Editing a minibinder against a NUDIX hydrolase

The target is a NUDIX hydrolase from Bacteroidota.

Target sequence: MSFTYEYPRPSVTADIIVFSKVRQPYQILLIKRGHEPYKDKWALPGGFIEPDEELETAALRELKEETGLTKIQLRQFKTYGKVGRDPRGRTISVIFYGFINAENDKILAGSDAADAVWFNINEIPPLAFDHSDIISDALKVLI

Starting binder: ELREEDLTPEERRLYQQMQQQFGEQAAPGFYDLNSPYFLELLEEKRKNPNLTVDSPEFYKIRYRK

Here is the predicted structure of the unmutated complex.
Amino acid sequence: MSFTYEYPRPSVTADIIVFSKVRQPYQILLIKRGHEPYKDKWALPGGFIEPDEELETAALRELKEETGLTKIQLRQFKTYGKVGRDPRGRTISVIFYGFINAENDKILAGSDAADAVWFNINEIPPLAFDHSDIISDALKVLI
Amino acid sequence: ELREEDLTPEERRLYQQMQQQFGEQAAPGFYDLNSPYFLELLEEKRKNPNLTVDSPEFYKIRYRK
């Protein structure tokens, strides 16, 4: 399954910031990466869109696969396309966000993640890619 | 540390195709022979000898998050 294009095309990911407001400080859901690049680093759940897949559909699919979450409404936040943000190649991330109203204690690891864990927003670990900047931006605007 | 001569012909072909198809858009050195990414891919190739850049398994590995 390979594709050849006359002009270079970026890859696109849909990545999701899931906020929990059940208690203070608020929490976000991160996954521990199981593969290179950034193996064993924390990251936002998400992944590459598939051919013919709408962006929100991809976000919901990736979230379910990596964390088991299914009952959440997602909104688009912002698009991140800085050249070099992904060492694999030219990649654009479309960031979604959503809120849950109940504490989730059953999170399933997906094919790309070792674990999914809630982190207090004031105790965010070092993150893969540019995800620290993304979360910083989101906290300023959405919280 | 791997050298190209330590690779089977099929493994060497995979390495060369990765460099040719993806190297220009990647961070410098990301697809080098001893990079963490390539070593991980080589391990997958050795588990599944039918893995090629054109195979469904490669697409799955390439586009996993």

All structures and binding effects here are computed estimates that only experiments could confirm.

The first variant was D54L+R64F+K65F. The binder's D54 had hydrogen bonded to target M1 and S2, R64 to target H35 and R88, and K65 had formed a salt bridge with target D15. Computationally, it bound less well than the starting design, which remained the working design. L54 and F64 only grazed the target, while F65 lay against target H35. The greasy side chains probably could not repay the lost polar bonds.

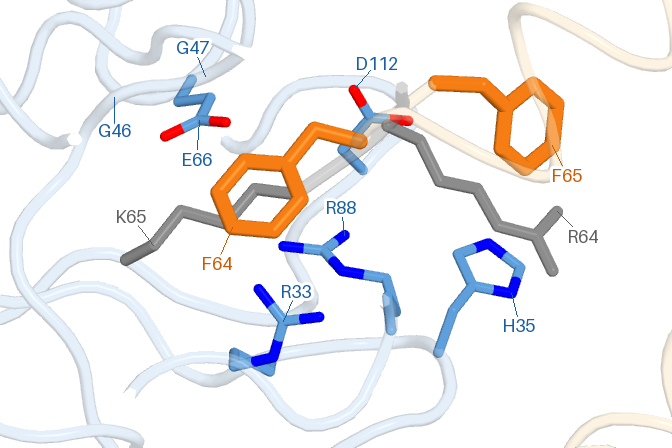
K65F and R64F near target R33, H35 and R88, with old side chains gray, new ones orange and target residues blue. Dashes in these pictures mark polar contacts in a single prediction; the text goes by what most predictions agree on, which may be fewer bonds.

In Y31R+E40Q, the binder's Y31 had rested on target R88 and bonded to its backbone, while E40 had lain against target H35 and E36. The variant was dropped, with much weaker predicted binding. It could not be placed reliably, so any explanation is tentative, but an arginine facing target R88 might be repelled.

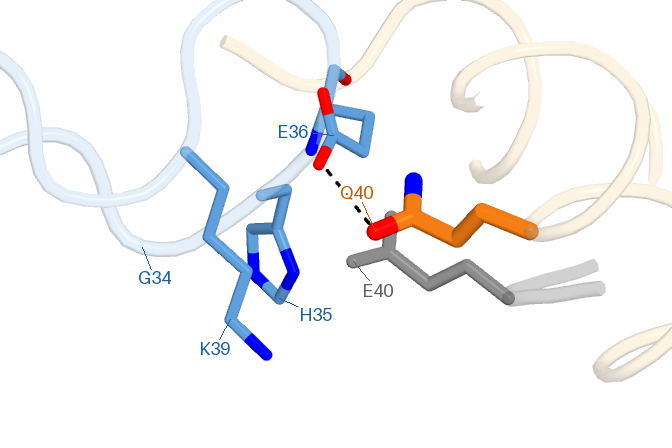
E40Q near target H35, E36 and K39.

Y59R+Y63E changed two tyrosines in the binder's third helix. Y59 had brushed target M1, F3 and P51, and Y63 had packed against target F48. Predicted affinity improved, and this became the working design. R59 and the binder's K60 both formed salt bridges with target E50, while E63 still lay on target F48. Pairing charges with that acid plausibly helped, though neither edit was tested alone.

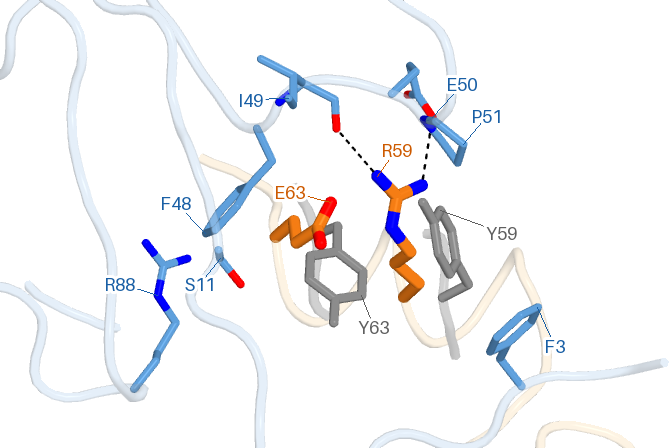
Y59R and Y63E near target F48, E50 and R88.

R59W+K65H replaced the arginine paired with target E50 and the terminal lysine, which now lay among target I31, P45, G46 and E66. Incorporating these edits was predicted to reduce affinity sharply. No dependable binding arrangement emerged. Tryptophan cannot make the salt bridge, and a ring may fit poorly at the binder's tip.

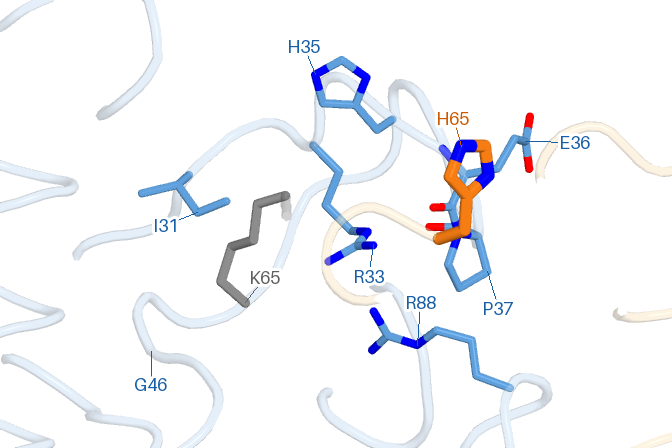
K65H near target I31, R33, H35 and G46.

In Q17S+A27Q, the binder's Q17 had no lasting target contact, and A27 had touched target P87 and shared a backbone hydrogen bond with it. This variant was expected to bind more tightly and became the working design. Q27 kept the same contacts. The binder's R62 now rested on target R88 and bonded to its backbone, although Y37 lost some packing and K60 its salt bridge. The gain may have come indirectly, through R62.

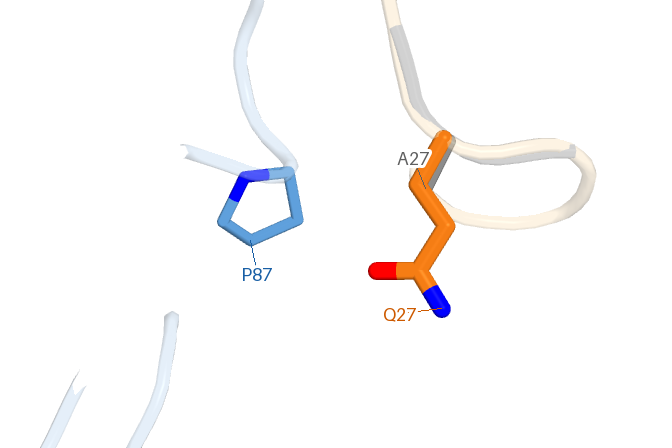
A27Q beside target P87.

M18A+G23A altered two residues in the binder's first helix, neither in steady contact with the target. Computationally, it bound far worse than the working design, and its position on the target was uncertain. Contacts do not explain this; the edits may have disturbed the binder's own fold.

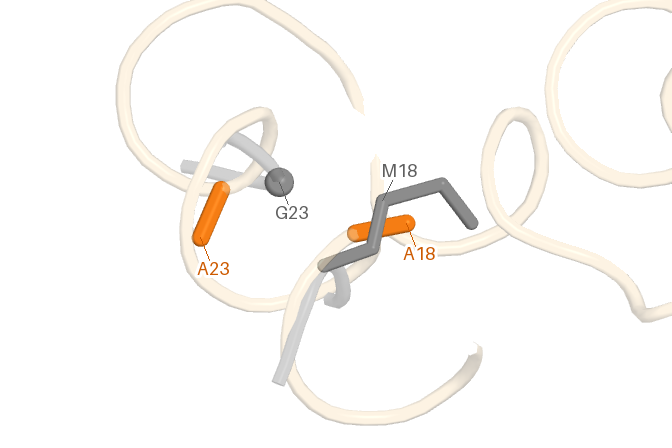
M18A and G23A, with no target residue close enough to draw.

R13E+D32A also changed binder residues without steady target contacts. It brought neither gain nor loss in predicted binding and was not kept. Both new side chains stayed off the interface, which probably explains why their charges mattered little.

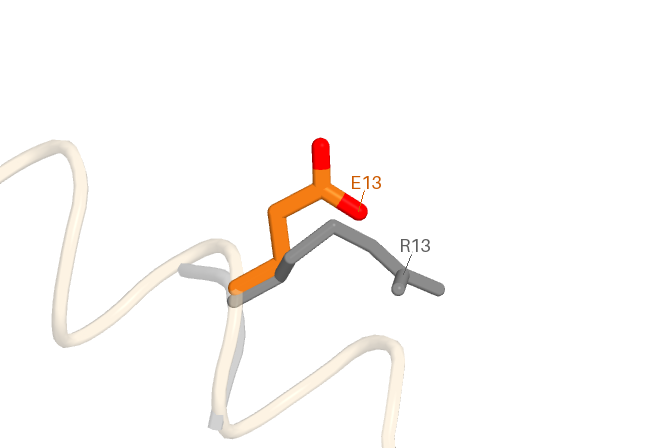
R13E, with no target residue close enough to draw.

F30Y+Y31N edited the binder loop where F30 had nestled against target P37, P87 and R88, and Y31 against target R88. Predicted affinity declined steeply, and no trustworthy complex was found. Asparagine lacks the tyrosine's broad face and reach, and an added hydroxyl at 30 may be unwelcome between prolines, but the effects cannot be separated.

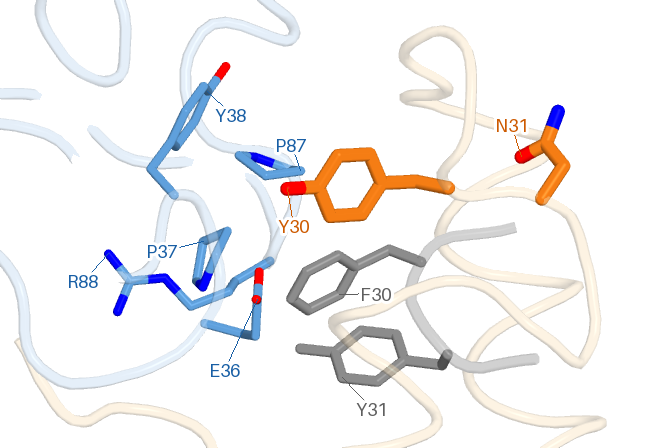
F30Y and Y31N near target P37, P87 and R88.

In F22T+A26R, both old binder residues had only skimmed target R88, with A26 also near target P87 and G89. The edits were predicted to cut affinity heavily. Neither new residue held a contact, and the binder's R62 lost its packing and a hydrogen bond at target R88. F22 may have supported the nearby loop, or the added positive charge may have been unfavorable.

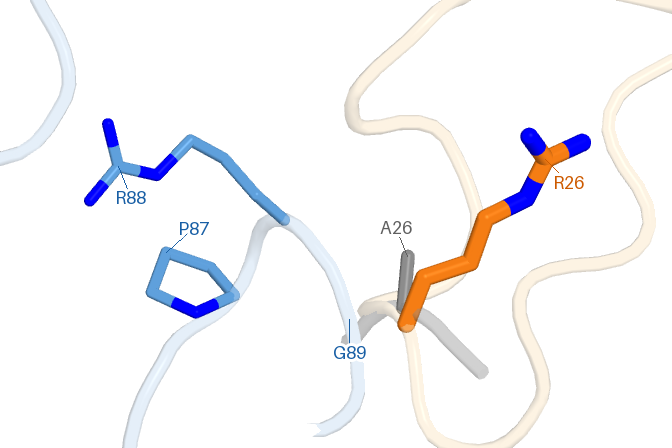
A26R near target P87, R88 and G89.

Y31W+R62I+K65I replaced two binder residues bonded to target R88, along with the lysine whose backbone paired with target G34 and H35. It was expected to bind much more weakly. W31 kept the tyrosine's contacts, but I62 packed on target F48 instead of R88, I65 lost the backbone pairing, and the whole binder shifted. That points tentatively to the isoleucines, which are branched and lack polar tips.

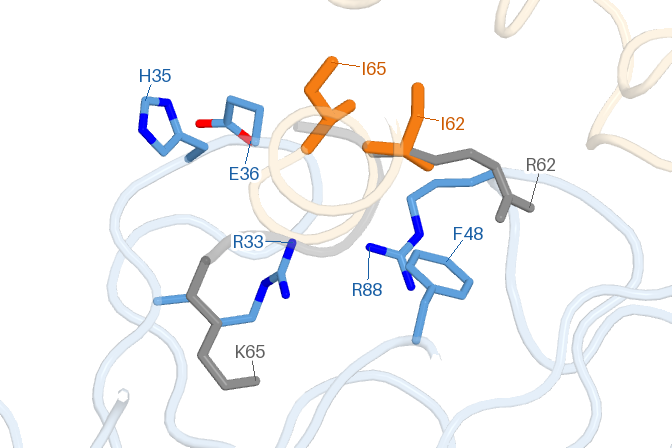
K65I and R62I near target R33, H35, F48 and R88.

In Y37E+E40R+E63R, the binder's Y37 and E40 had leaned on target E36, and E63 on target F48. Computationally, this binder compared very poorly with the working design and had no reliable placement. Repulsion is plausible, since E37 would face target E36 and R63 would sit near target R88.

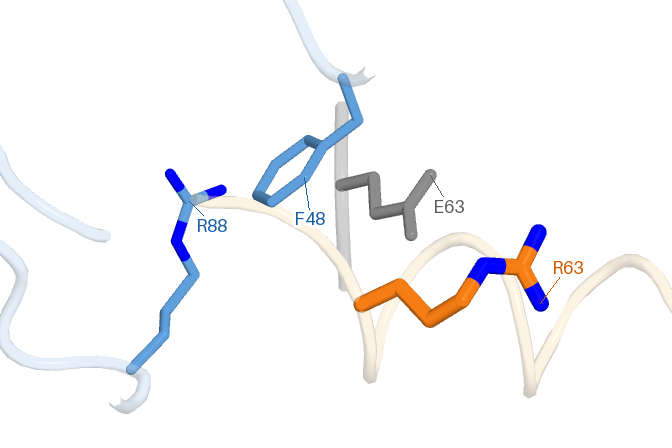
E63R near target F48 and R88.

Q27R+E63D changed binder residues resting on target P87 and F48, respectively. It was discarded, as predicted binding was far weaker. Both positions kept their contacts, though the binder's R62 stopped packing on target R88. That small change hardly explains so large a loss.

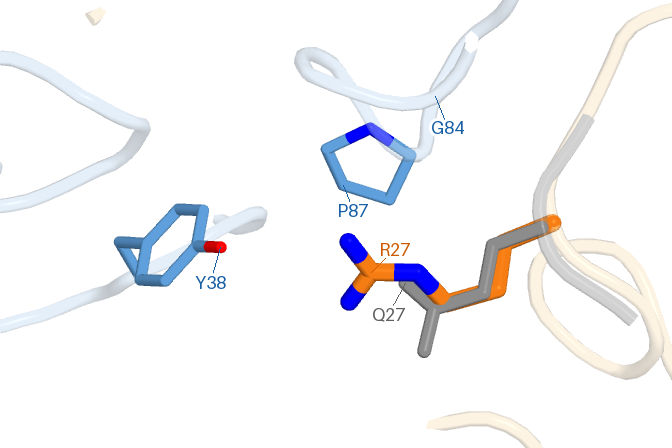
Q27R near target Y38, G84 and P87.

In F30M+E40K+R64A, the binder's F30 had sat among target P37, P87 and R88, E40 had bonded to the backbone of target E36, and R64 to target H35. Modelled affinity fell a long way. M30 kept the same neighbors and A64 still touched target H35, but K40 made no steady contact and the binder's R62 loosened from target R88. Several weakened anchors probably added up.

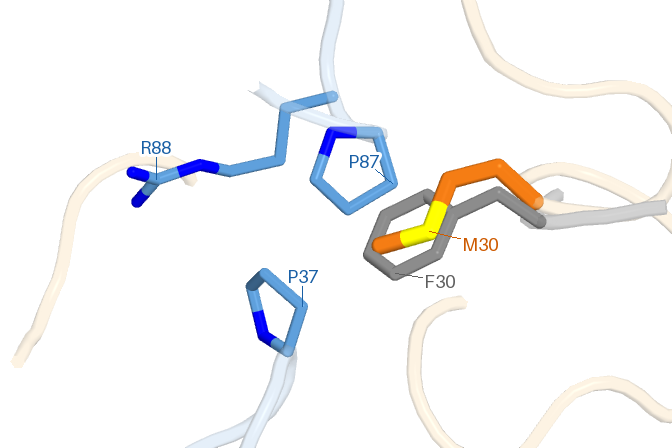
F30M against target P37, P87 and R88.

F30L+E40F replaced the same binder ring and the glutamate lying against target H35 and E36. These edits were predicted to lower affinity greatly, and the binder found no convincing position. Leucine lacks a flat face for the prolines, and phenylalanine at 40 gives up both charge and hydrogen bonding; either could matter.

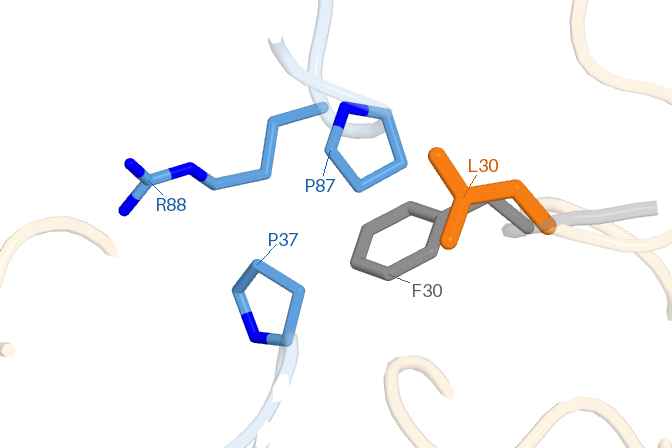
F30L near target P37, P87 and R88.

In Q25K+E40G, the binder's Q25 had lightly touched target P8, G89 and R90, while E40 had its contacts with target H35 and E36. This variant was expected to bind more weakly and was set aside. K25 kept the same glancing contacts, and G40 had no steady ones. Losing the acid, or putting flexible glycine in a helix, may have been the cost.

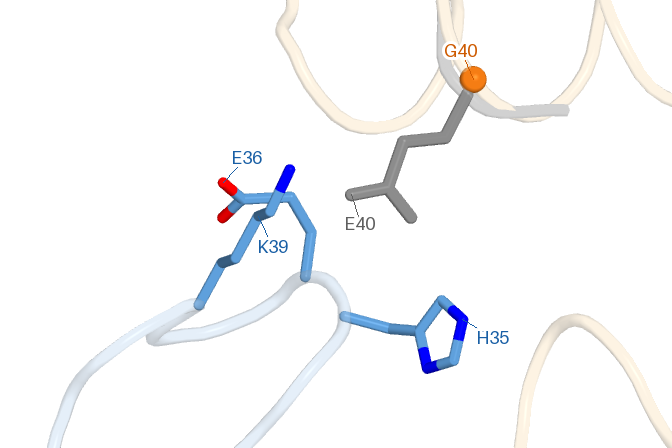
E40G near target H35, E36 and K39.

Y37R+K65Q changed the binder's tyrosine on target E36 and its lysine among target I31, G46 and E66. Computed binding was far poorer than the working design's. R37 bonded to the backbone of target E36, and Q65 kept the backbone pairing and added a bond to target R33. However, the binder's Y31 stopped packing on target R88 and R62 lost its hydrogen bonds there, which likely outweighed the additions.

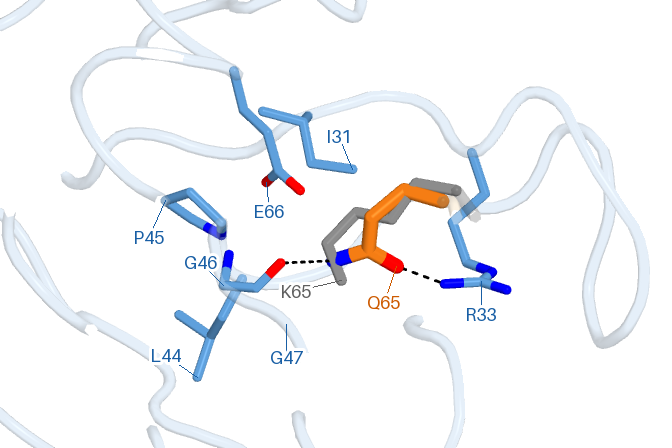
K65Q near target I31, R33, G46 and E66.

In R13E+E40D+K65S, the binder's R13 had been off the interface, E40 had touched target H35 and the like-charged E36, and K65 had sat close to positively charged target R33. Predicted binding improved, making this the working design. E13 stayed off the interface and D40 only brushed target E36. S65 kept the backbone pairing with target G34 and H35 and hydrogen bonded to target E66. The binder's D54 gained contact with target S2, while R64 lost its bond to target H35. Since R13E had changed little alongside D32A, relief of like-charge crowding at 40 and 65 is a reasonable guess.

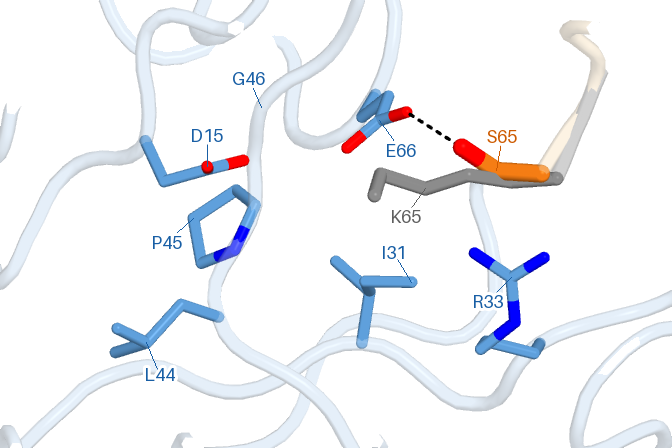
K65S near target D15, R33, G46 and E66.

That design was the best overall, carrying R13E+Q17S+A27Q+E40D+Y59R+Y63E+K65S. It was predicted to bind far better than the start, with a confidently modelled interface.

Final binder: ELREEDLTPEERELYQSMQQQFGEQAQPGFYDLNSPYFLDLLEEKRKNPNLTVDSPEFRKIRERS

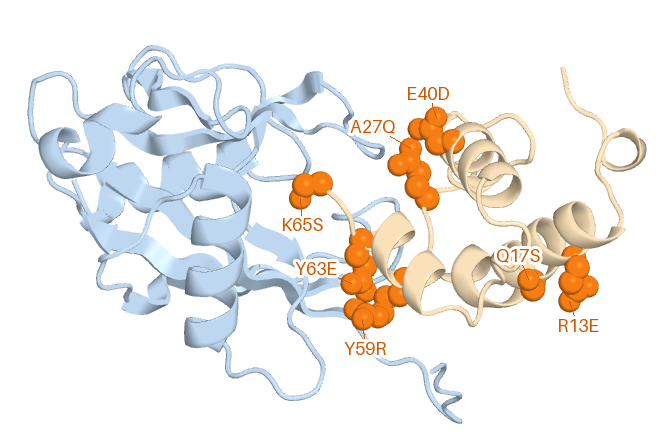
The final complex, with the target pale blue, the binder pale orange and side chains that differ from the start as orange spheres.

The predictions favor a binder that holds the target's P87 and R88 from several sides: Q27 on the proline, phenylalanine at 30, a large hydrogen-bonding aromatic such as Y31, and arginine at 62. Along target H35 and E36, they favor keeping the binder's P36, Y37 and R64, with an acid at 40 even though aspartate made little contact. At 65, a small polar residue that preserves the backbone pairing and bonds to target E66 looked suitable. D54 at target S2 and E63 on target F48 completed the interface. Arginine at 59 arrived with a predicted gain, though its salt bridge to target E50 was not among the final design's main contacts.

The predictions argue against hydrophobic or ring-shaped residues at the binder's tip, new arginines around target P87 and R88, and casual changes to binder M18, F22 and G23, which may support the fold. Every edit came with others, so these preferences remain inferences.